# Recognition of a cold-shock domain by an antibody Fv

The target is a cold-shock domain (CSD) protein from Planococcaceae, a member of a family of small β-barrels known for binding single-stranded nucleic acids.

Target sequence: MEGKVKSFDDGKGVGMITGDNGEDFFFEEIDINVDGFRKLNPGQPVKFTIYEGVADKERVATNVTLVF

Starting Fv: VH: QVQLLESGGKLVKPGGSLRLSCAASGFAFDDRAMIWIRQAPGKGLEWISYINFFGHKMIYADSLMGRFTISRDNAKNSLYLQMNSLRTEDTAVYYCARDRSGFGALTDDDDDFQHWGQGTLVTVSS VL: DIVMTQSPLSLPVTPGEPASISCRSSQSFDYGSSRYDLEWYLQKPGQSPQLLIYLPPGGQSGVPDRFSGSGSGTDFTLKISRVEAEDAGVYYCMQSHRFPITFGGGTKVEIK

The site spans a strand surface bearing Val14, Met16, Phe26 and Glu28, a helical turn from Glu29 to Asp31, and neighbouring loops of mixed charged and nonpolar character.

Every structure and binding effect described here is computed, not measured. Numbering is sequential along each chain and follows no antibody scheme. Binder residues are marked VH or VL, and unmarked residues belong to the target. Each mutant is compared with its parent, the best design so far.

## 1. VH p.Asn52Tyr + VH p.Gly102Ile + VL p.Ser33Ala

These substitutions make the predicted hold on the target far looser. In the parent, VH Asn52 hydrogen-bonds to Glu28, VH Gly102 grazes Val14, Phe26 and Glu28, and VL Ser33 brushes Asp10 and Lys39. The larger VH side chains may crowd the interface, but the mutant has no reliable pose to confirm this.

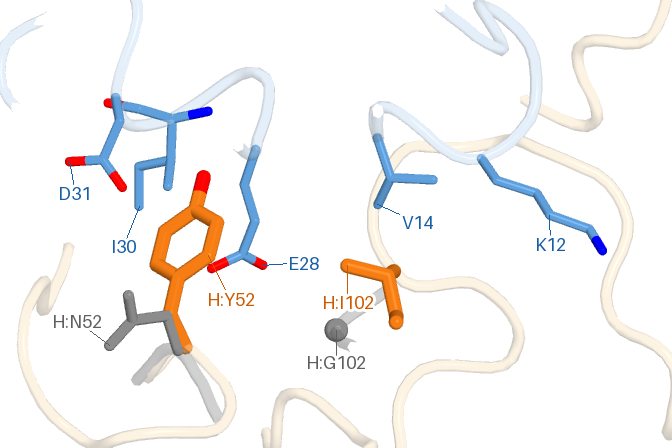
VH p.Gly102Ile + VH p.Asn52Tyr, overlaid on the parent's pose near Val14 and Glu28, with old side chains gray, new ones orange and target residues blue. These views use one predicted model apiece and draw its polar contacts as dashes; the text counts only contacts that most of the models share.

## 2. VH p.Asp30Glu + VH p.Phe53Thr + VH p.His56Glu

What follows from this set is a severe impairment of modelled binding. The parent's VH Asp30 forms a salt bridge with target Lys57, VH Phe53 rests on Phe26 and Glu28, and VH His56 meets Thr62. The mutant cannot be placed with confidence. Lost nonpolar surface and a new carboxylate near target Asp31 are plausible liabilities.

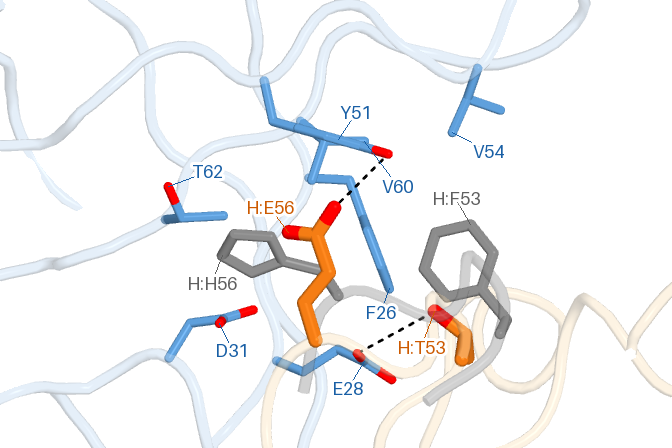
VH p.Phe53Thr + VH p.His56Glu, with target Phe26, Glu28, Asp31 and Thr62.

## 3. VH p.His56Tyr + VH p.Phe103His + VH p.Gly104Phe

This combination is predicted to render the Fv a more potent binder, and the mutant becomes the parent. VH Tyr56 keeps the Thr62 contact, adds Tyr51 and Val60, and hydrogen-bonds to target Asp31. VH His103 stays against Phe26 and Glu58, leaving target Lys57 but gaining a hydrogen bond to Glu58. Where glycine made no steady contact, VH Phe104 covers Asp9, Val14, Gly15, Met16 and Phe26.

The pose shifts, and VH Ala105 loses its contacts with Lys12. Burial of the nonpolar strand surface probably helps, although no substitution can be credited alone.

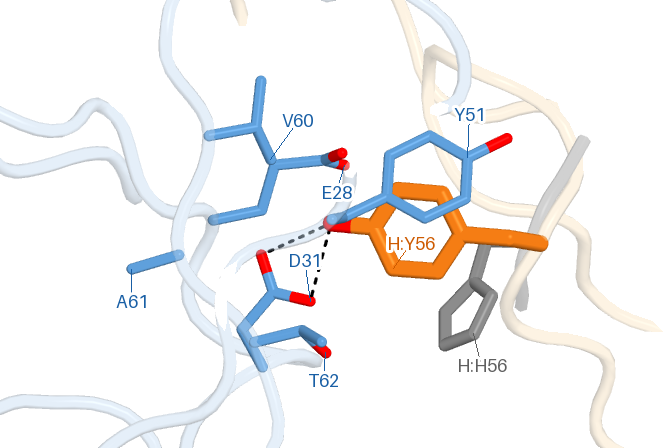
VH p.His56Tyr among target Asp31, Tyr51, Val60 and Thr62.

## 4. VL p.Arg35Ser

For this single substitution, the predicted outcome is a large loss of affinity. VL Arg35 lies against Asp10, hydrogen-bonds to its backbone and forms a salt bridge with Glu29. Serine only brushes Asp10 and Arg38, and VL Asp37 now sits near the like-charged Glu29. This acidic patch appears to need arginine's reach and positive charge.

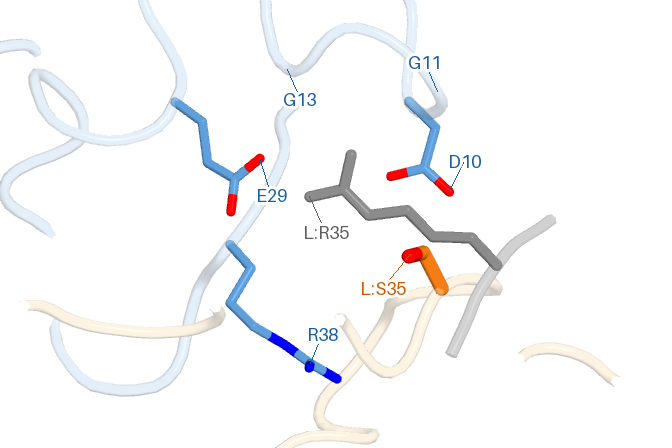
VL p.Arg35Ser beside Asp10, Glu29 and Arg38.

## 5. VH p.Tyr56Ile + VH p.Ile59Met + VH p.Phe104Trp

As a result of these substitutions, computed affinity decreases sharply. Isoleucine cannot supply the hydrogen bond from VH Tyr56 to target Asp31, methionine may fit differently against Ile30, and tryptophan may be too large for the patch under VH Phe104. Without a dependable pose, these remain conjectures.

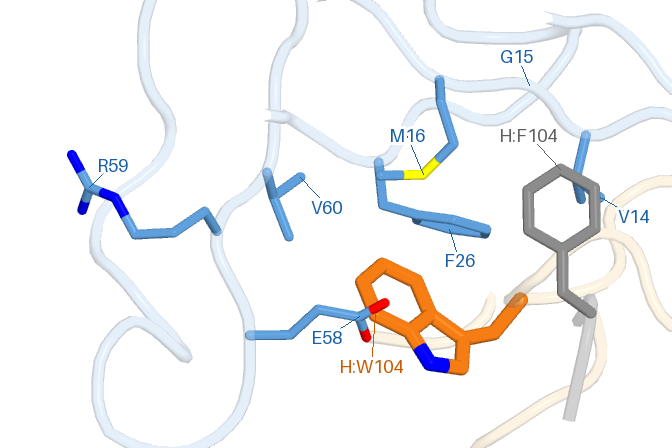
VH p.Phe104Trp, overlaid on the parent's pose near Val14, Met16 and Phe26.

## 6. VH p.Tyr56His + VH p.Asp99Gly + VH p.Phe104Asn

What this set does is greatly reduce predicted binding, leaving no trustworthy pose. Histidine returns to VH 56, where it earlier made fewer contacts than tyrosine, and polar asparagine replaces the ring covering Val14, Met16 and Phe26. VH Asp99 has no steady target contact, though glycine there could loosen CDR-H3.

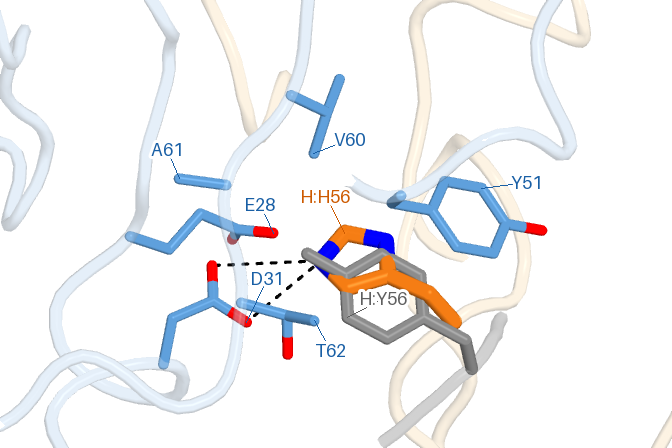
VH p.Tyr56His near target Asp31, Tyr51, Val60 and Thr62.

## 7. VH p.Asn52Thr + VH p.Phe53Gln + VL p.Arg35Glu

The effect of this change is a far looser modelled hold. In the parent, VH Asn52 and the backbone of VH Phe53 hydrogen-bond to Glu28, while VL Arg35 pairs with Glu29. The mutant's placement is uncertain, but the charge reversal could turn that pairing into repulsion.

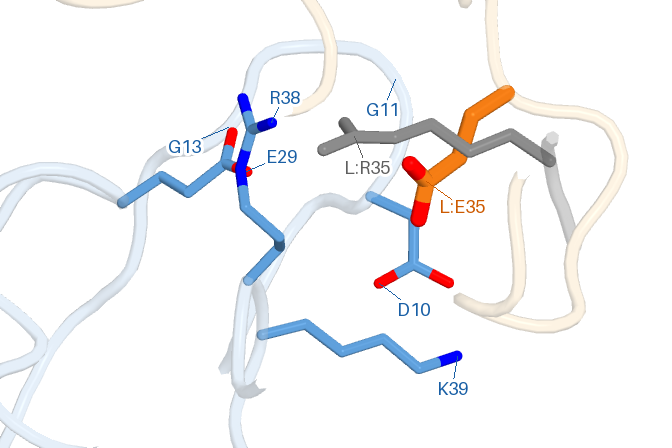
VL p.Arg35Glu with Asp10, Glu29 and Arg38.

## 8. VH p.Phe53Ile + VH p.Phe54Arg + VH p.Asp110Tyr

Changing the binder in this way has little net effect on predicted binding, so the parent stays. VH Ile53 retains Glu28 but loses Val14 and Phe26. VH Arg54 trades packing against Val54 and Val60 for a salt bridge with Glu58, at the price of approaching the positive target Lys57. Neither residue at VH 110 makes steady contact. The pose shifts and salt bridges form elsewhere, so gains and losses may cancel.

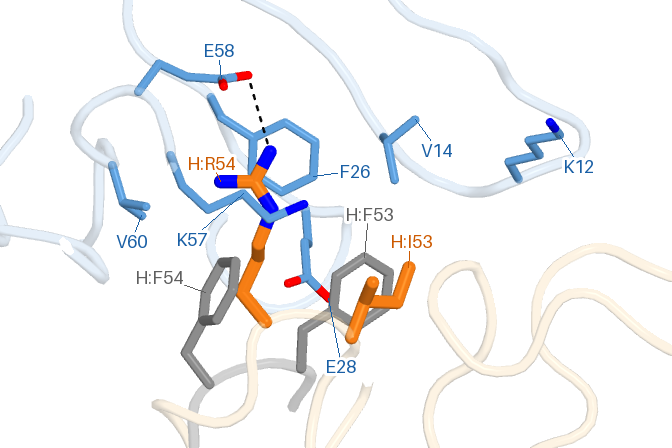
VH p.Phe54Arg + VH p.Phe53Ile, with target Phe26, Glu28, Lys57 and Glu58.

## 9. VH p.Tyr56Leu + VH p.Lys57Leu + VL p.Ser34Asn

These substitutions are expected to render the Fv far less potent at binding. Leucine side chains cannot reproduce the hydrogen bonds from VH Tyr56 to target Asp31 or from VH Lys57 to Asn63. VL Ser34 only skims Asp10 in the parent. The polar losses may matter, but no convincing pose emerges to check.

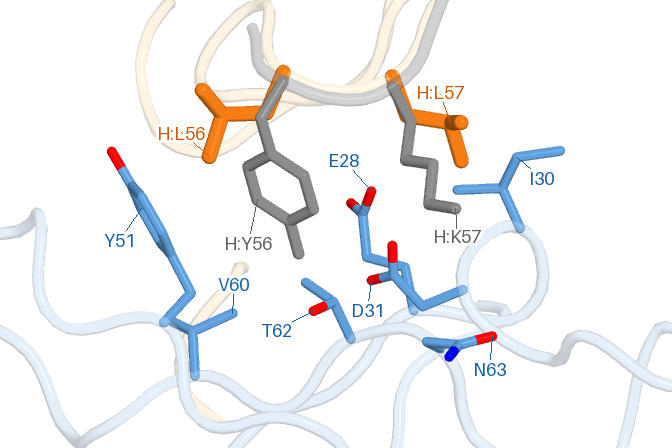
VH p.Tyr56Leu + VH p.Lys57Leu near target Ile30, Asp31 and Asn63.

## 10. VH p.Ile59Leu + VH p.His103Lys + VL p.Arg98Ser

The prediction for this mutant is a large loss of affinity. VH Leu59 still meets Ile30, and VH Lys103 forms salt bridges with target Asp56 and Glu58. However, VL Ser98 loses arginine's contact with Gly36, VH Phe53 loses its backbone hydrogen bond to Glu28, and VH Tyr56 packs less extensively. The new ion pairs apparently fail to compensate.

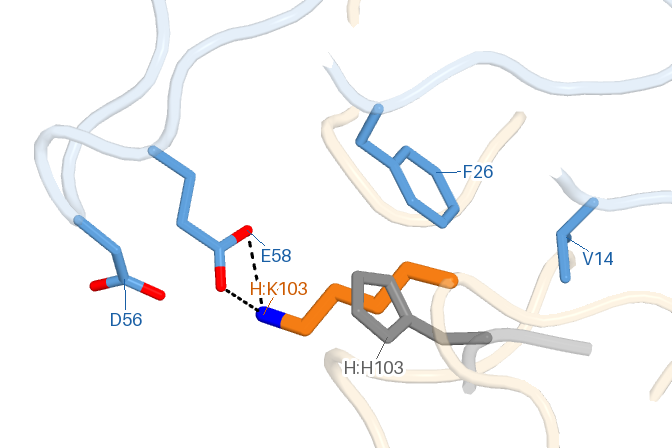
VH p.His103Lys with target Phe26, Asp56 and Glu58.

## 11. VH p.Lys57Ser

With this substitution, computed affinity decreases. Serine keeps the Ile30 contact but hydrogen-bonds to target Asp31 instead of Asn63. Meanwhile, VH Tyr56 loses its own bond to that aspartate, and VH Phe53 its backbone bond to Glu28. The long lysine may help keep CDR-H2 in register.

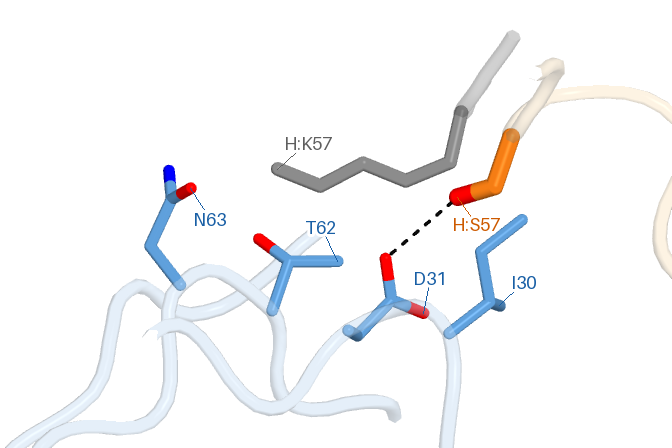
VH p.Lys57Ser beside target Ile30, Asp31 and Asn63.

## 12. VH p.Phe53Leu + VH p.Ile59Val + VL p.Phe29Leu

What these substitutions do is boost predicted binding, and all pass into the new parent. VH Leu53 gives up Val14 but keeps Phe26 and the backbone bond to Glu28. VH Val59 scarcely reaches Ile30, and VL 29 has no steady contact before or after.

Elsewhere, VL Tyr31 gains Asp10, while Arg38 gains a salt bridge from VL Asp37 and a backbone hydrogen bond from VL His97. VH His103 releases Glu58, and VH Phe104 leaves Val14. The local contacts do not explain the improvement, which may reflect better seating of VL.

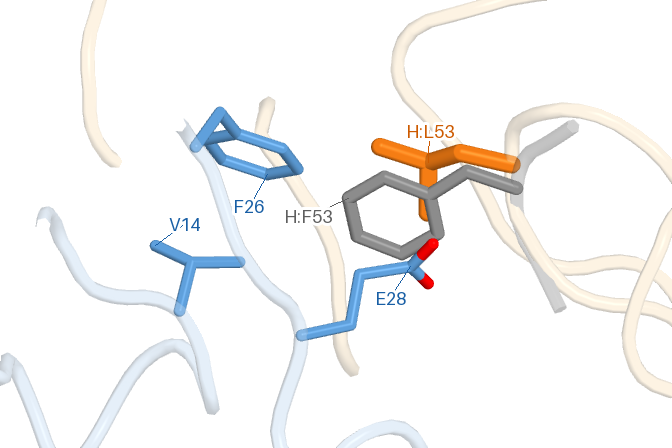
VH p.Phe53Leu with Val14, Phe26 and Glu28.

## 13. VH p.Tyr50His + VH p.Phe54Leu + VL p.Tyr31Leu

After this change, the predicted hold is far looser. VH His50 hardly touches Ile30, on which tyrosine rested. VH Leu54 retains Val54 but loses Phe26 and Val60. VL Leu31 keeps Lys39, forfeiting Asp10 and Arg38, including a hydrogen bond to the latter's backbone. The smaller side chains seem unable to span these surfaces.

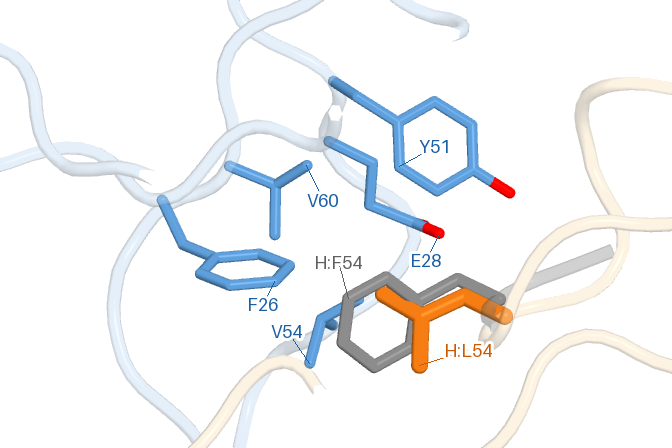
VH p.Phe54Leu near Phe26, Val54 and Val60.

## 14. VH p.Tyr56Arg + VH p.His103Tyr + VL p.His97Tyr

A severe impairment of computed binding follows from this set, and the pose is unresolved. Arginine may fit poorly where VH Tyr56 meets Tyr51 and Val60, and replacing VL His97 could disturb its hydrogen bonding to Arg38. VH His103 only grazes Val14 in this parent, so its share is unclear.

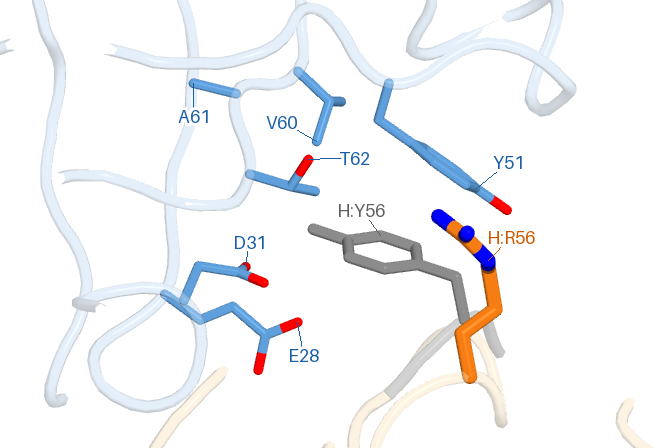
VH p.Tyr56Arg among target Asp31, Tyr51, Val60 and Thr62.

## 15. VH p.Ala105Ser

This substitution is predicted to make the Fv a more potent binder, and it is retained. Alanine touches Lys12, whereas serine has no steady target contact. Nearby, VH His103 regains its packing and hydrogen bond with Glu58, and VH Phe104 gains contact with Asp9. The benefit therefore seems indirect, perhaps arising from the conformation of CDR-H3.

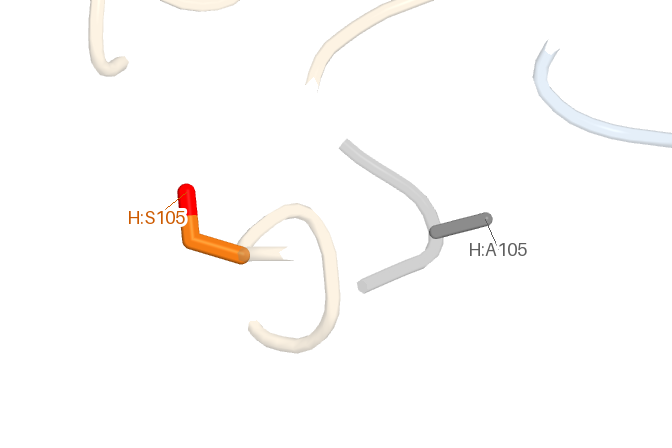
VH p.Ala105Ser, with the parent overlaid on the new pose and no target residue close enough to draw.

## The resulting design and what the target favors

Mutant 15 is the best overall, with a confidently modelled interface and far better predicted binding than the starting Fv. It carries VH p.Phe53Leu + VH p.His56Tyr + VH p.Ile59Val + VH p.Phe103His + VH p.Gly104Phe + VH p.Ala105Ser + VL p.Phe29Leu.

Final Fv: VH: QVQLLESGGKLVKPGGSLRLSCAASGFAFDDRAMIWIRQAPGKGLEWISYINLFGYKMVYADSLMGRFTISRDNAKNSLYLQMNSLRTEDTAVYYCARDRSGHFSLTDDDDDFQHWGQGTLVTVSS VL: DIVMTQSPLSLPVTPGEPASISCRSSQSLDYGSSRYDLEWYLQKPGQSPQLLIYLPPGGQSGVPDRFSGSGSGTDFTLKISRVEAEDAGVYYCMQSHRFPITFGGGTKVEIK

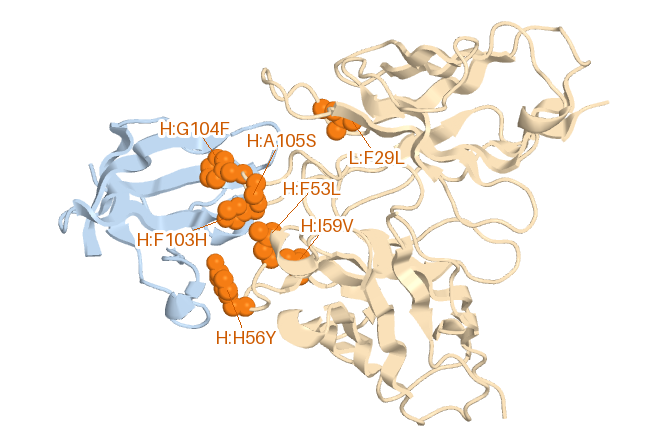
The final complex, with the target pale blue, the binder pale orange and side chains that differ from the start as orange spheres.

The predictions favor nonpolar cover around Phe26, supplied by phenylalanines at VH 54 and VH 104, with leucine sufficient at VH 53. Hydrogen bonds surround this core: VH Asn52 to Glu28, VH Tyr56 to target Asp31, VH Lys57 to Asn63, and VH His103 to Glu58. Serine is preferred to alanine at VH 105. VL contributes a long cation, VL Arg35, toward Asp10 and Glu29, while VL Tyr31 and VL His97 engage Arg38.

The clearest changes to avoid are shortening VL Arg35 or VH Lys57 to serine, each tested alone. Combined substitutions also argue, less directly, against replacing VH Tyr56 or VH Phe104, adding bulk at VH 52 and VH 102, or giving up packing in exchange for new salt bridges.